Scientist: The target is a peptidylprolyl isomerase from a Xanthomonadales bacterium, possibly just one domain of it. The site is mostly helical, and the design is a 76-residue helical minibinder.

Target sequence: MAIFINKVEISDEEIGREMQYHPAETREGAWHSAAQSLVIRQLLLQQAANNGLSADDALNSSSQQEEAVIDQLLEQDVKVPQADTATCRRFYDTHQESFIDKESGQRRAFDEVHEQIRGYIHTKAMRVAVAEYIKALSFEAEIKGFDL

Starting binder: MEKEREEEASEELLRKLIRKIKEIMKQAPKMSIEELLNRIDKVEDMARKNGLDPKIYHRLRIRIAIALFQIQKRKQ

Backbone model:
């Protein structure tokens, strides 16, 4: 059954070519993984086009150009604020075991690990925010032939 | 010149880290979600320890977030 995202087809040929990047125990598993990847990519590319990010790049579409457009879209539309110091301190206080220096047995000071904590919290928040963004796109889209 | 070389080195490092992420994702069906996240965390640690330019590091975060969304959907 052919897959359509807002009336744009993802062909069996495209899925077949993508399958080489999706090893699985069965052909059906590889097909599903490949199809899922292409559906997500199509949702993101269509949203980028709606935002005017891909007009000229669509004429020269390569895998690298599409990745760059998707990066621009998410950078623009998914805003994750940096964790403030209070949030970082709460993390530090609730994960004290994670900050004990094995060699000395002493807890590393907050100021010593503050930036590490900030980066970790930001990374986790980014993962959640991207997932919610893609879910929202899939909810609004007309998807035929595949359950995301 | 020095600035351009640092950008090229950062782009090369980004490409290497993305290849590591793709390889990890190929093996993801055979590992637990905890092991997957641990391997991903190690790739991000490599980016931070090697001083990847913040804008380029943000691109790595995006790639990882998309890849994890795919895998977590399949493991649900």
């Amino acid at each position: 059954m052919a897959i359509f995202i807002n009336k744009v087809e993802i062909s069996d040929e495209e899925i077949g070519r993508e399958m080489q990047y999706h090893p699985a125990e069965t052909r059906e598993g590889a097909w599903h993984s490949a199809a899922q990847s292409l559906v997500i990519r199509q949702l993101l590319l269509q949203q980028a086009a709606n935002n005017g990010l891909s007009a000229d790049d669509a004429l020269n579409s390569s895998s690298q150009q599409e990745e760059a457009v998707i990066d621009q879209l998410l950078e623009q539309d998914v805003k994750v604020p940096q964790a403030d110091t209070a949030t970082c301190r709460r993390f530090y206080d609730t994960h004290q075991e994670s900050f004990i220096d094995k060699e000395s047995g002493q807890r590393r000071a907050f100021d010593e690990v503050h930036e590490q904590i900030r980066g970790y919290i930001h990374t986790k928040a980014m993962r959640v925010a991207v997932a919610e963004y893609i879910k929202a796109l899939s909810f609004e889209a007309e998807i035929k032939g595949f359950d995301l | 010149m020095e600035k351009e070389r640092e950008e090229e080195a950062s782009e090369e490092l980004l490409r290497k880290l993305i290849r590591k992420i793709k390889e990890i994702m190929k093996q993801a069906p055979k590992m637990s979600i905890e092991e997957l996240l641990n391997r991903i965390d190690k790739v991000e640690d490599m980016a931070r320890k090697n001083g990847l330019d913040p804008k380029i590091y943000h691109r790595l975060r995006i790639r990882i977030a998309i890849a994890l969304f795919q895998i977590q959907k399949r493991k649900q």

Colleague: All the structures and binding changes here are computed predictions, not observations. Each mutant carries swaps in the binder and is compared with the parent, the best design so far.

Scientist: Take p.Tyr57Trp with p.Arg59Phe, in helix 3. Tyr57 grazes target Thr123, and Arg59 forms a salt bridge with target Asp71. Would this mutant be expected to lose grip?

Colleague: Yes, its predicted grip loosens greatly, and no reliable pose emerges. Losing the charge pair may contribute, but so may the bulkier tryptophan.

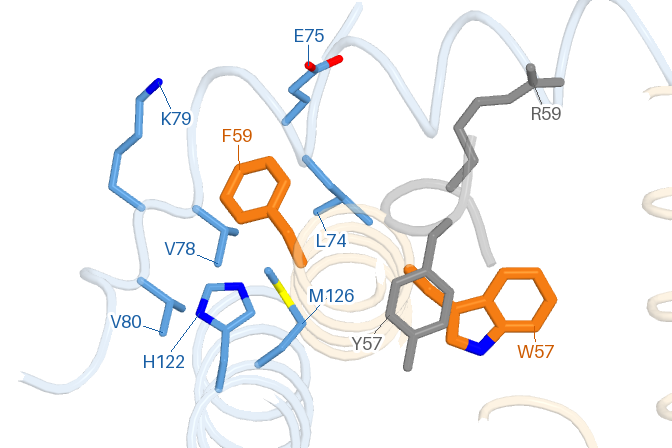
The p.Arg59Phe and p.Tyr57Trp swaps overlaid on the parent's pose, with old side chains gray, new ones orange, and target residues including Leu74, Glu75 and His122 blue. Throughout, dashed lines are the polar contacts of just the one model drawn; a bond that most other predictions lack is treated as absent in the text.

Scientist: I'm considering ordering p.Phe69Ser with p.Arg74Ala. Phe69 nestles against target Ile40, Ala131, Ile134 and Lys135, while Arg74 hydrogen-bonds to target Ser33. Is predicted binding better or worse?

Colleague: Far worse; modelled binding drops and the pose changes. Ser69 only skims target Ala131 and Lys135, and Ala74 makes no lasting contact. Uncovering that hydrophobic patch probably hurts, though neither swap is isolated.

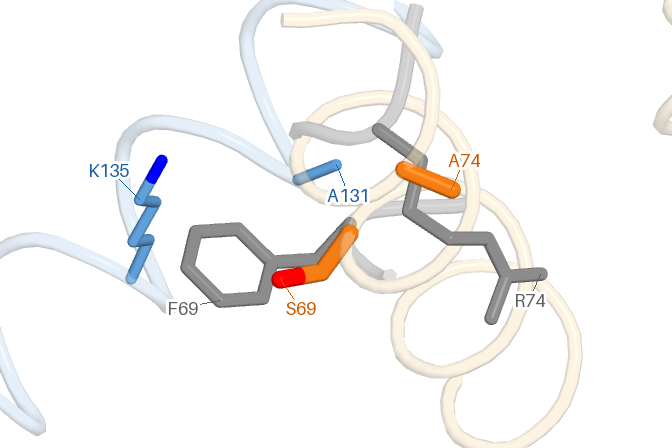
The p.Phe69Ser and p.Arg74Ala swaps with target Ala131 and Lys135, the parent overlaid on the mutant's pose.

Scientist: Binder Glu44, in helix 2, pairs with target Arg127, and Arg74 meets target Ser33. Explain whether p.Glu44Asp with p.Arg74Trp gains or loses predicted affinity.

Colleague: It loses predicted affinity. Trp74 rests on target His22 and hydrogen-bonds to Ser33 and Gln36, but the shorter Asp44 gives up the salt bridge. Binder Lys26 also leaves target Tyr21, so the losses may outweigh the gains.

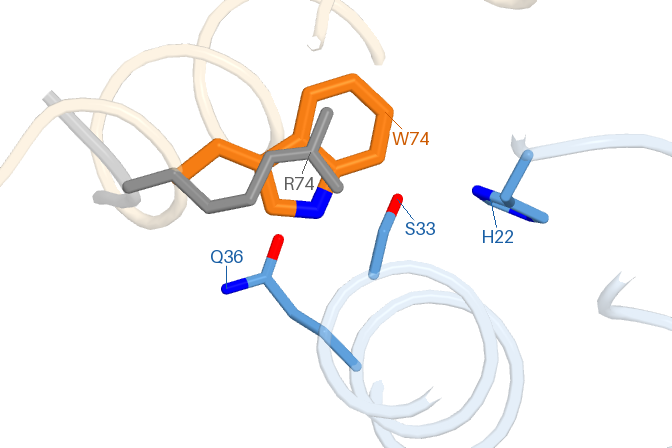
The p.Arg74Trp swap with target His22, Ser33 and Gln36.

Scientist: In helix 3, Arg61 hydrogen-bonds to target His122 and Thr123, and Lys73 to the backbone of target Leu148. Would p.Arg61Lys with p.Lys73Met loosen the modelled grip?

Colleague: No, the modelled grip tightens, and this becomes the parent. Lys61 keeps the His122 bond, while Met73 only brushes the target. The benefit may be indirect: binder Arg63 gains a salt bridge to target Glu67, and binder His58 and Ile62 gain packing.

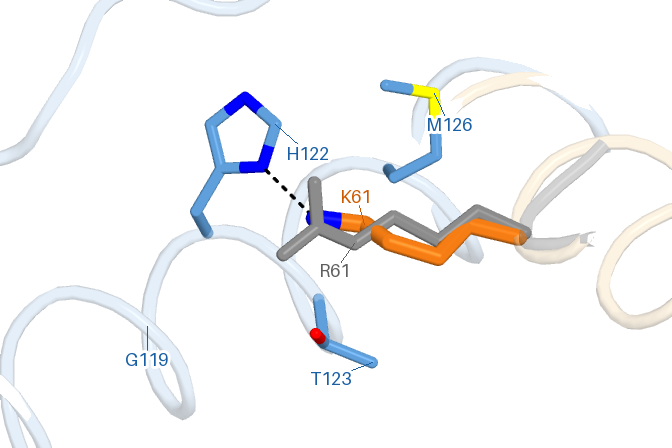
The p.Arg61Lys swap with target Gly119, His122, Thr123 and Met126.

Scientist: Suppose I order p.Lys22Asn with p.Arg63Leu. Lys22, in helix 1, pairs with target Glu67, and Arg63 with both Glu67 and Asp71. Should I expect better or worse binding?

Colleague: Much worse; predicted binding drops, with no dependable pose. Both swaps remove positive charge facing an acidic patch, which is the likely cause.

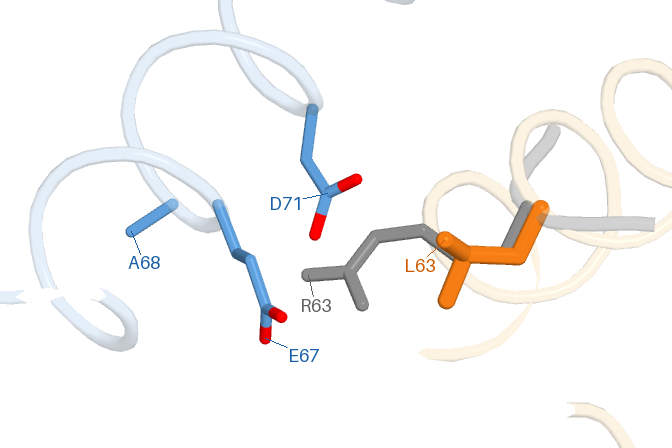
The p.Arg63Leu swap overlaid on the parent's pose, with target Glu67, Ala68 and Asp71.

Scientist: Binder Arg59 and Arg63 pair with that patch, and Ile66 lies against target Leu74. Does combining p.Arg59Glu, p.Arg63Ser and p.Ile66Val gain or lose computed affinity?

Colleague: It loses a great deal in the prediction, and its placement is uncertain. Plausibly Glu59 repels target Asp71, Ser63 cannot replace the salt bridges, and the smaller Val66 covers less surface.

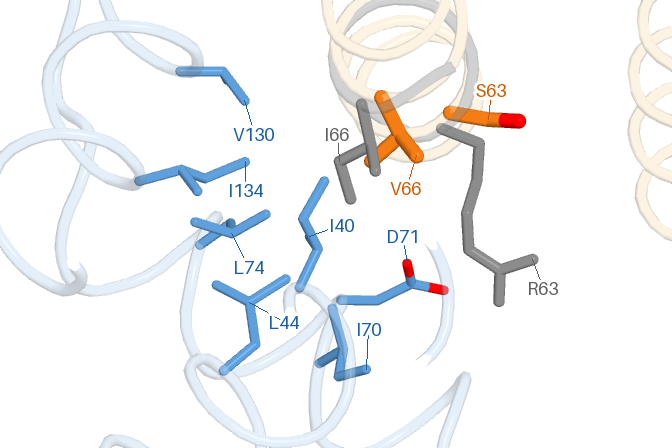
The p.Ile66Val and p.Arg63Ser swaps overlaid on the parent's pose, with target Ile70, Asp71 and Leu74.

Scientist: Consider p.Ile40Val, p.Glu44Gln and p.Lys55Tyr. Binder Ile40 grazes target Arg127, Glu44 pairs with it, and Lys55 skims target Glu75. Would the predicted grip slip?

Colleague: Yes, it is predicted to loosen sharply. Val40 has no stable contact, Gln44 hydrogen-bonds to target Thr123, and Tyr55 leans on target Glu75. The salt bridges from binder positions 44 and 22 both disappear, which together may explain it.

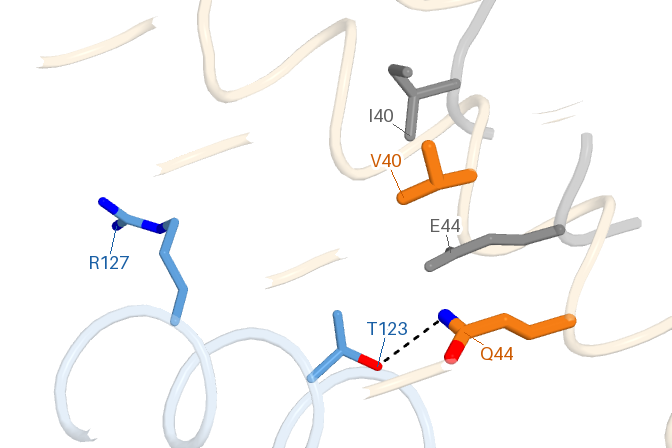
The p.Glu44Gln and p.Ile40Val swaps with target Thr123 and Arg127.

Scientist: I'm weighing an order for p.Lys61Met with p.Ile62Arg. Lys61 bonds to target His122, and Ile62 sits against target Leu74 and Glu75. Is modelled binding better or worse?

Colleague: Far worse; modelled binding drops. Met61 contacts target Thr123 and Met126, while Arg62 forms salt bridges with target Glu67 and Asp71. Those apparently cannot offset losing the His122 bond and binder Ile66's contact with target Leu74.

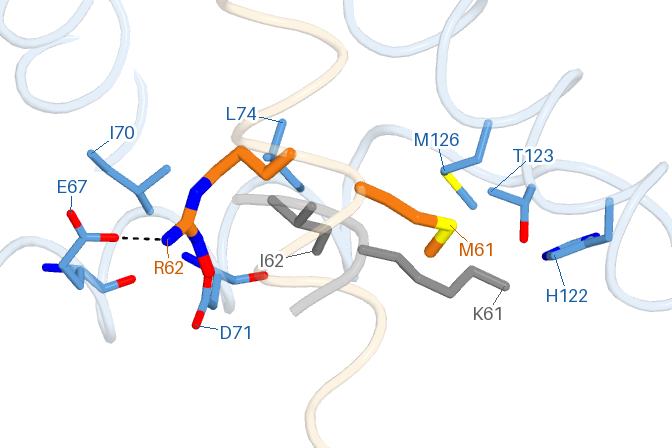
The p.Ile62Arg and p.Lys61Met swaps with target Glu67, Asp71, His122 and Met126.

Scientist: Explain what p.Ile40Phe, p.Ile62Arg and p.Gln70Met together do to predicted affinity. Binder Ile40 grazes target Arg127, Ile62 meets target Leu74 and Glu75, and Gln70 lies on target Ser37 and Ile40.

Colleague: The mutant gains predicted affinity and becomes the parent. Here Arg62 keeps isoleucine's contacts and adds target Met126, and binder Glu44 gains a hydrogen bond to target Thr123. Phe40 still only grazes, while Met70 keeps the same neighbours and may suit the nonpolar target Ile40 better. No single swap can take the credit.

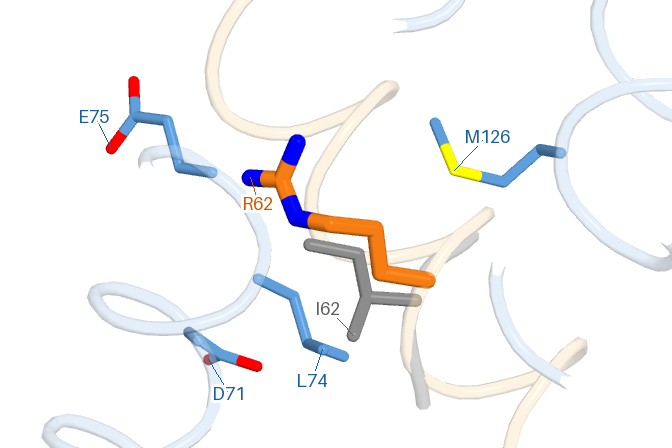
The p.Ile62Arg swap with target Asp71, Leu74, Glu75 and Met126.

Scientist: In helix 2, Leu37 brushes target Arg127 and Asp41 pairs with it; in helix 3, Met73 rests on target Leu148. Would p.Leu37Phe, p.Asp41Met and p.Met73Phe cost grip in the prediction?

Colleague: Yes, the computed grip loosens greatly. Phe37 and Met41 both reach target Tyr120 and Thr123, and Phe73 meets target Gln36 and Leu148. But target Arg127 loses its bridges to binder positions 41 and 44, and this packing seems a poor substitute.

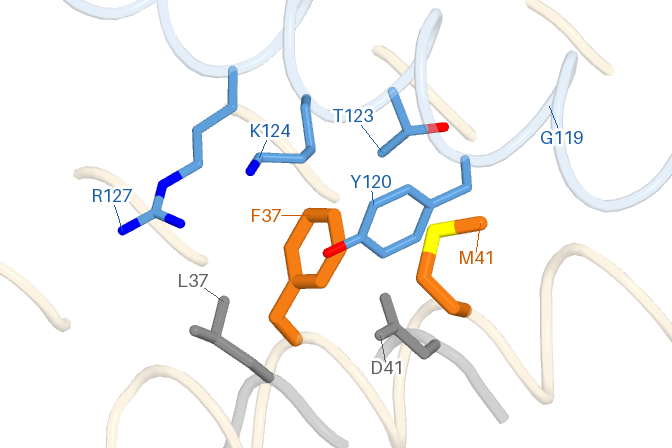
The p.Asp41Met and p.Leu37Phe swaps with target Tyr120, Thr123, Lys124 and Arg127.

Scientist: What about ordering p.Arg62Tyr with p.Phe69Val? Arg62 spans target Leu74, Glu75 and Met126, and Phe69 covers the patch around target Ile40 and Ile134. Is expected binding better or worse?

Colleague: Worse; predicted binding drops. Tyr62 keeps those neighbours, adds target Asp71 and hydrogen-bonds to the Glu75 backbone. Val69 no longer reaches target Ile40 or Lys135, making it the likelier culprit.

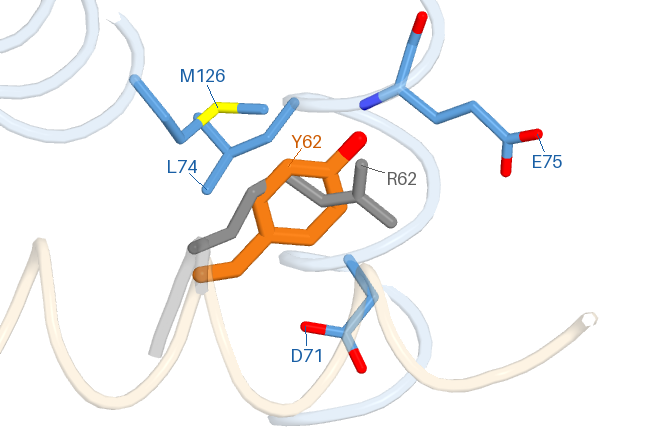
The p.Arg62Tyr swap with target Asp71, Leu74, Glu75 and Met126.

Scientist: Lys26, in helix 1, lies on target Tyr21 and Pro23, and Glu44 engages target Thr123 and Arg127. Does p.Lys26Arg with p.Glu44Val gain or lose modelled affinity?

Colleague: Neither; modelled affinity is roughly conserved, and the parent stays. Arg26 only skims the same pair, and Val44 grazes target Thr123 with no salt bridge. The contacts don't explain why this costs so little.

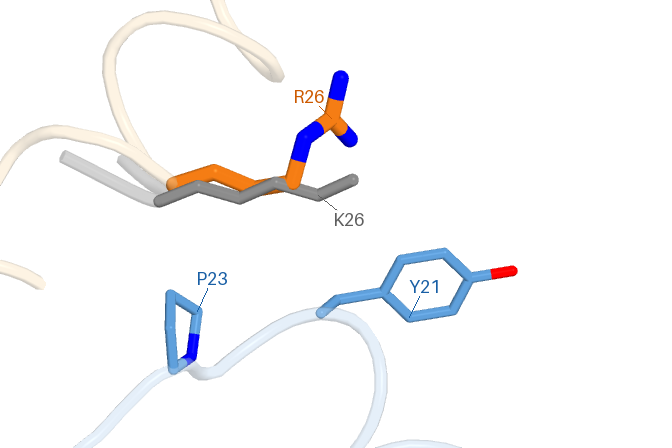
The p.Lys26Arg swap with target Tyr21 and Pro23.

Scientist: Binder Asp41 and Glu44 both pair with target Arg127. If p.Asp41Tyr with p.Glu44Trp were made, would you expect it to lose grip?

Colleague: No, its predicted grip stays about the same, so the parent is kept. Tyr41 lies along target Gln116, Gly119 and Tyr120, and Trp44 on Thr123, while binder Ile33 and Leu37 settle against Arg127. That packing may offset the lost salt bridges, including binder Arg59's to target Asp71.

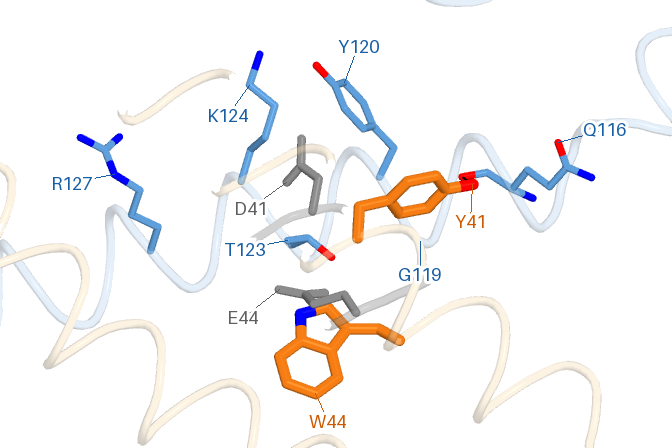
The p.Asp41Tyr and p.Glu44Trp swaps with target Gln116, Tyr120, Thr123 and Arg127.

Scientist: I could order p.Phe40Glu, p.Ala65Thr and p.Met73Arg together. Phe40 brushes target Arg127, Ala65 in helix 3 tucks against target Met126, Arg127 and Val130, and Met73 meets target Leu148. Is computed binding better or worse?

Colleague: Far worse; computed binding drops, leaving no trustworthy pose. Branched threonine may crowd the space alanine fits, though either new charge could also be responsible.

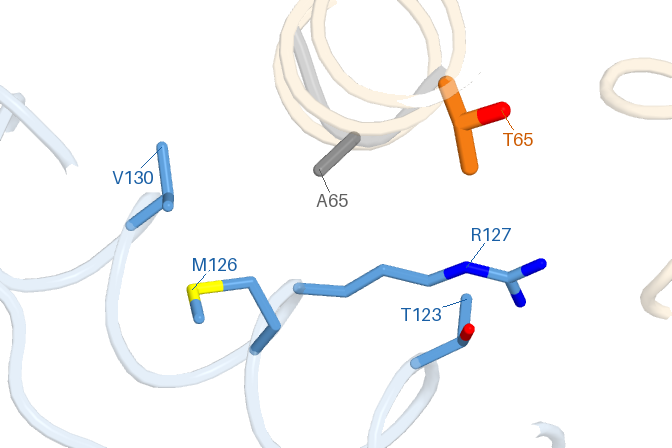
The p.Ala65Thr swap with target Thr123, Met126, Arg127 and Val130.

Scientist: Explain how predicted affinity responds to p.Lys26Arg with p.Glu44Lys. Again, Lys26 touches target Tyr21 and Pro23, and Glu44 target Thr123 and Arg127.

Colleague: It loses much of its predicted affinity. Arg26 rests on Tyr21, while Lys44 puts positive charge beside target Arg127, and binder Asp41 loses its bridge too. This differs from the tolerated Arg26 and Val44 mutant only at position 44, so the lysine is responsible, probably through repulsion.

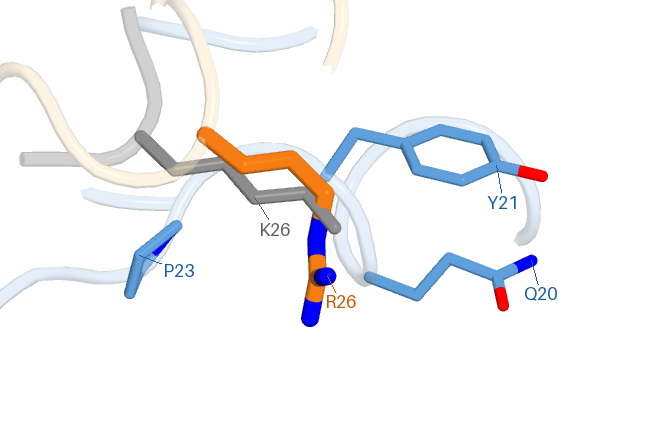
The p.Lys26Arg swap with target Gln20, Tyr21 and Pro23.

Scientist: Take p.Glu44Asp, p.Met70Lys and p.Met73Phe. Glu44 engages target Thr123 and Arg127, Met70 target Ser37 and Ile40, and Met73 target Leu148. Would the modelled grip loosen?

Colleague: No, the modelled grip is about the same, and the swaps aren't kept. Asp44 retains only the Thr123 hydrogen bond. Lys70 preserves the packing and adds hydrogen bonds to target Gln36 and Ser37, perhaps compensating, and Phe73 stays on Leu148.

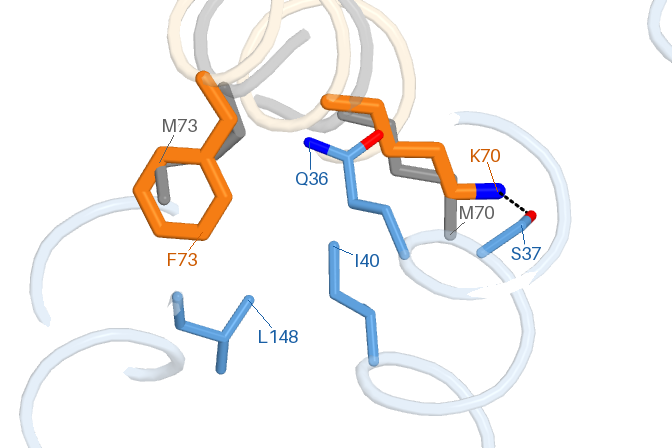
The p.Met70Lys and p.Met73Phe swaps with target Gln36, Ser37, Ile40 and Leu148.

Scientist: Which design comes out best overall?

Colleague: The one carrying p.Ile40Phe, p.Arg61Lys, p.Ile62Arg, p.Gln70Met and p.Lys73Met. It is predicted to bind far better than the starting design, with a confidently modelled interface.

Its sequence: MEKEREEEASEELLRKLIRKIKEIMKQAPKMSIEELLNRFDKVEDMARKNGLDPKIYHRLKRRIAIALFMIQMRKQ

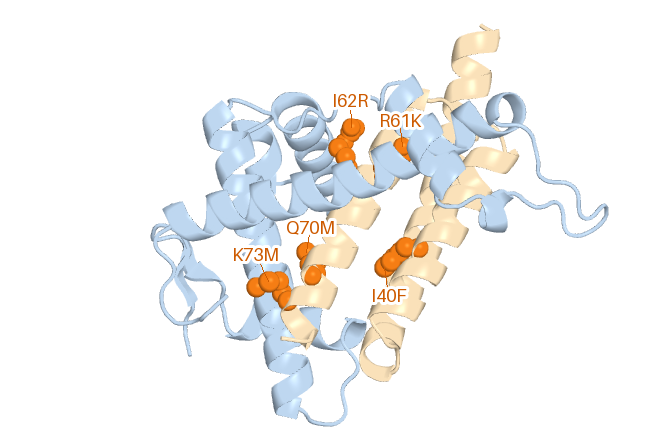
The whole final complex, with the target pale blue, the binder pale orange, and side chains that differ from the start as orange spheres.

Scientist: So what does this target want from a binder?

Colleague: The predictions favor an interface carried by helix 3, with nonpolar packing flanked by charge. That means a large hydrophobic Phe69 against target Ile40, Ala131 and Ile134, a small Ala65 by target Val130, and Ile66 on target Leu74. Positive Arg59 and Arg63 face target Asp71 and Glu67, and Lys61 hydrogen-bonds to target His122. Long side chains that can pack appear to suit binder positions 62, 70 and 73.

On helix 2, acidic Asp41 and Glu44 complement target Arg127, although some uncharged replacements are tolerated. The clearest thing to avoid is lysine at binder position 44. The predictions also disfavor shrinking Phe69 or stripping positive charge opposite the acidic patch, though those lessons rest on mutants with several swaps at once.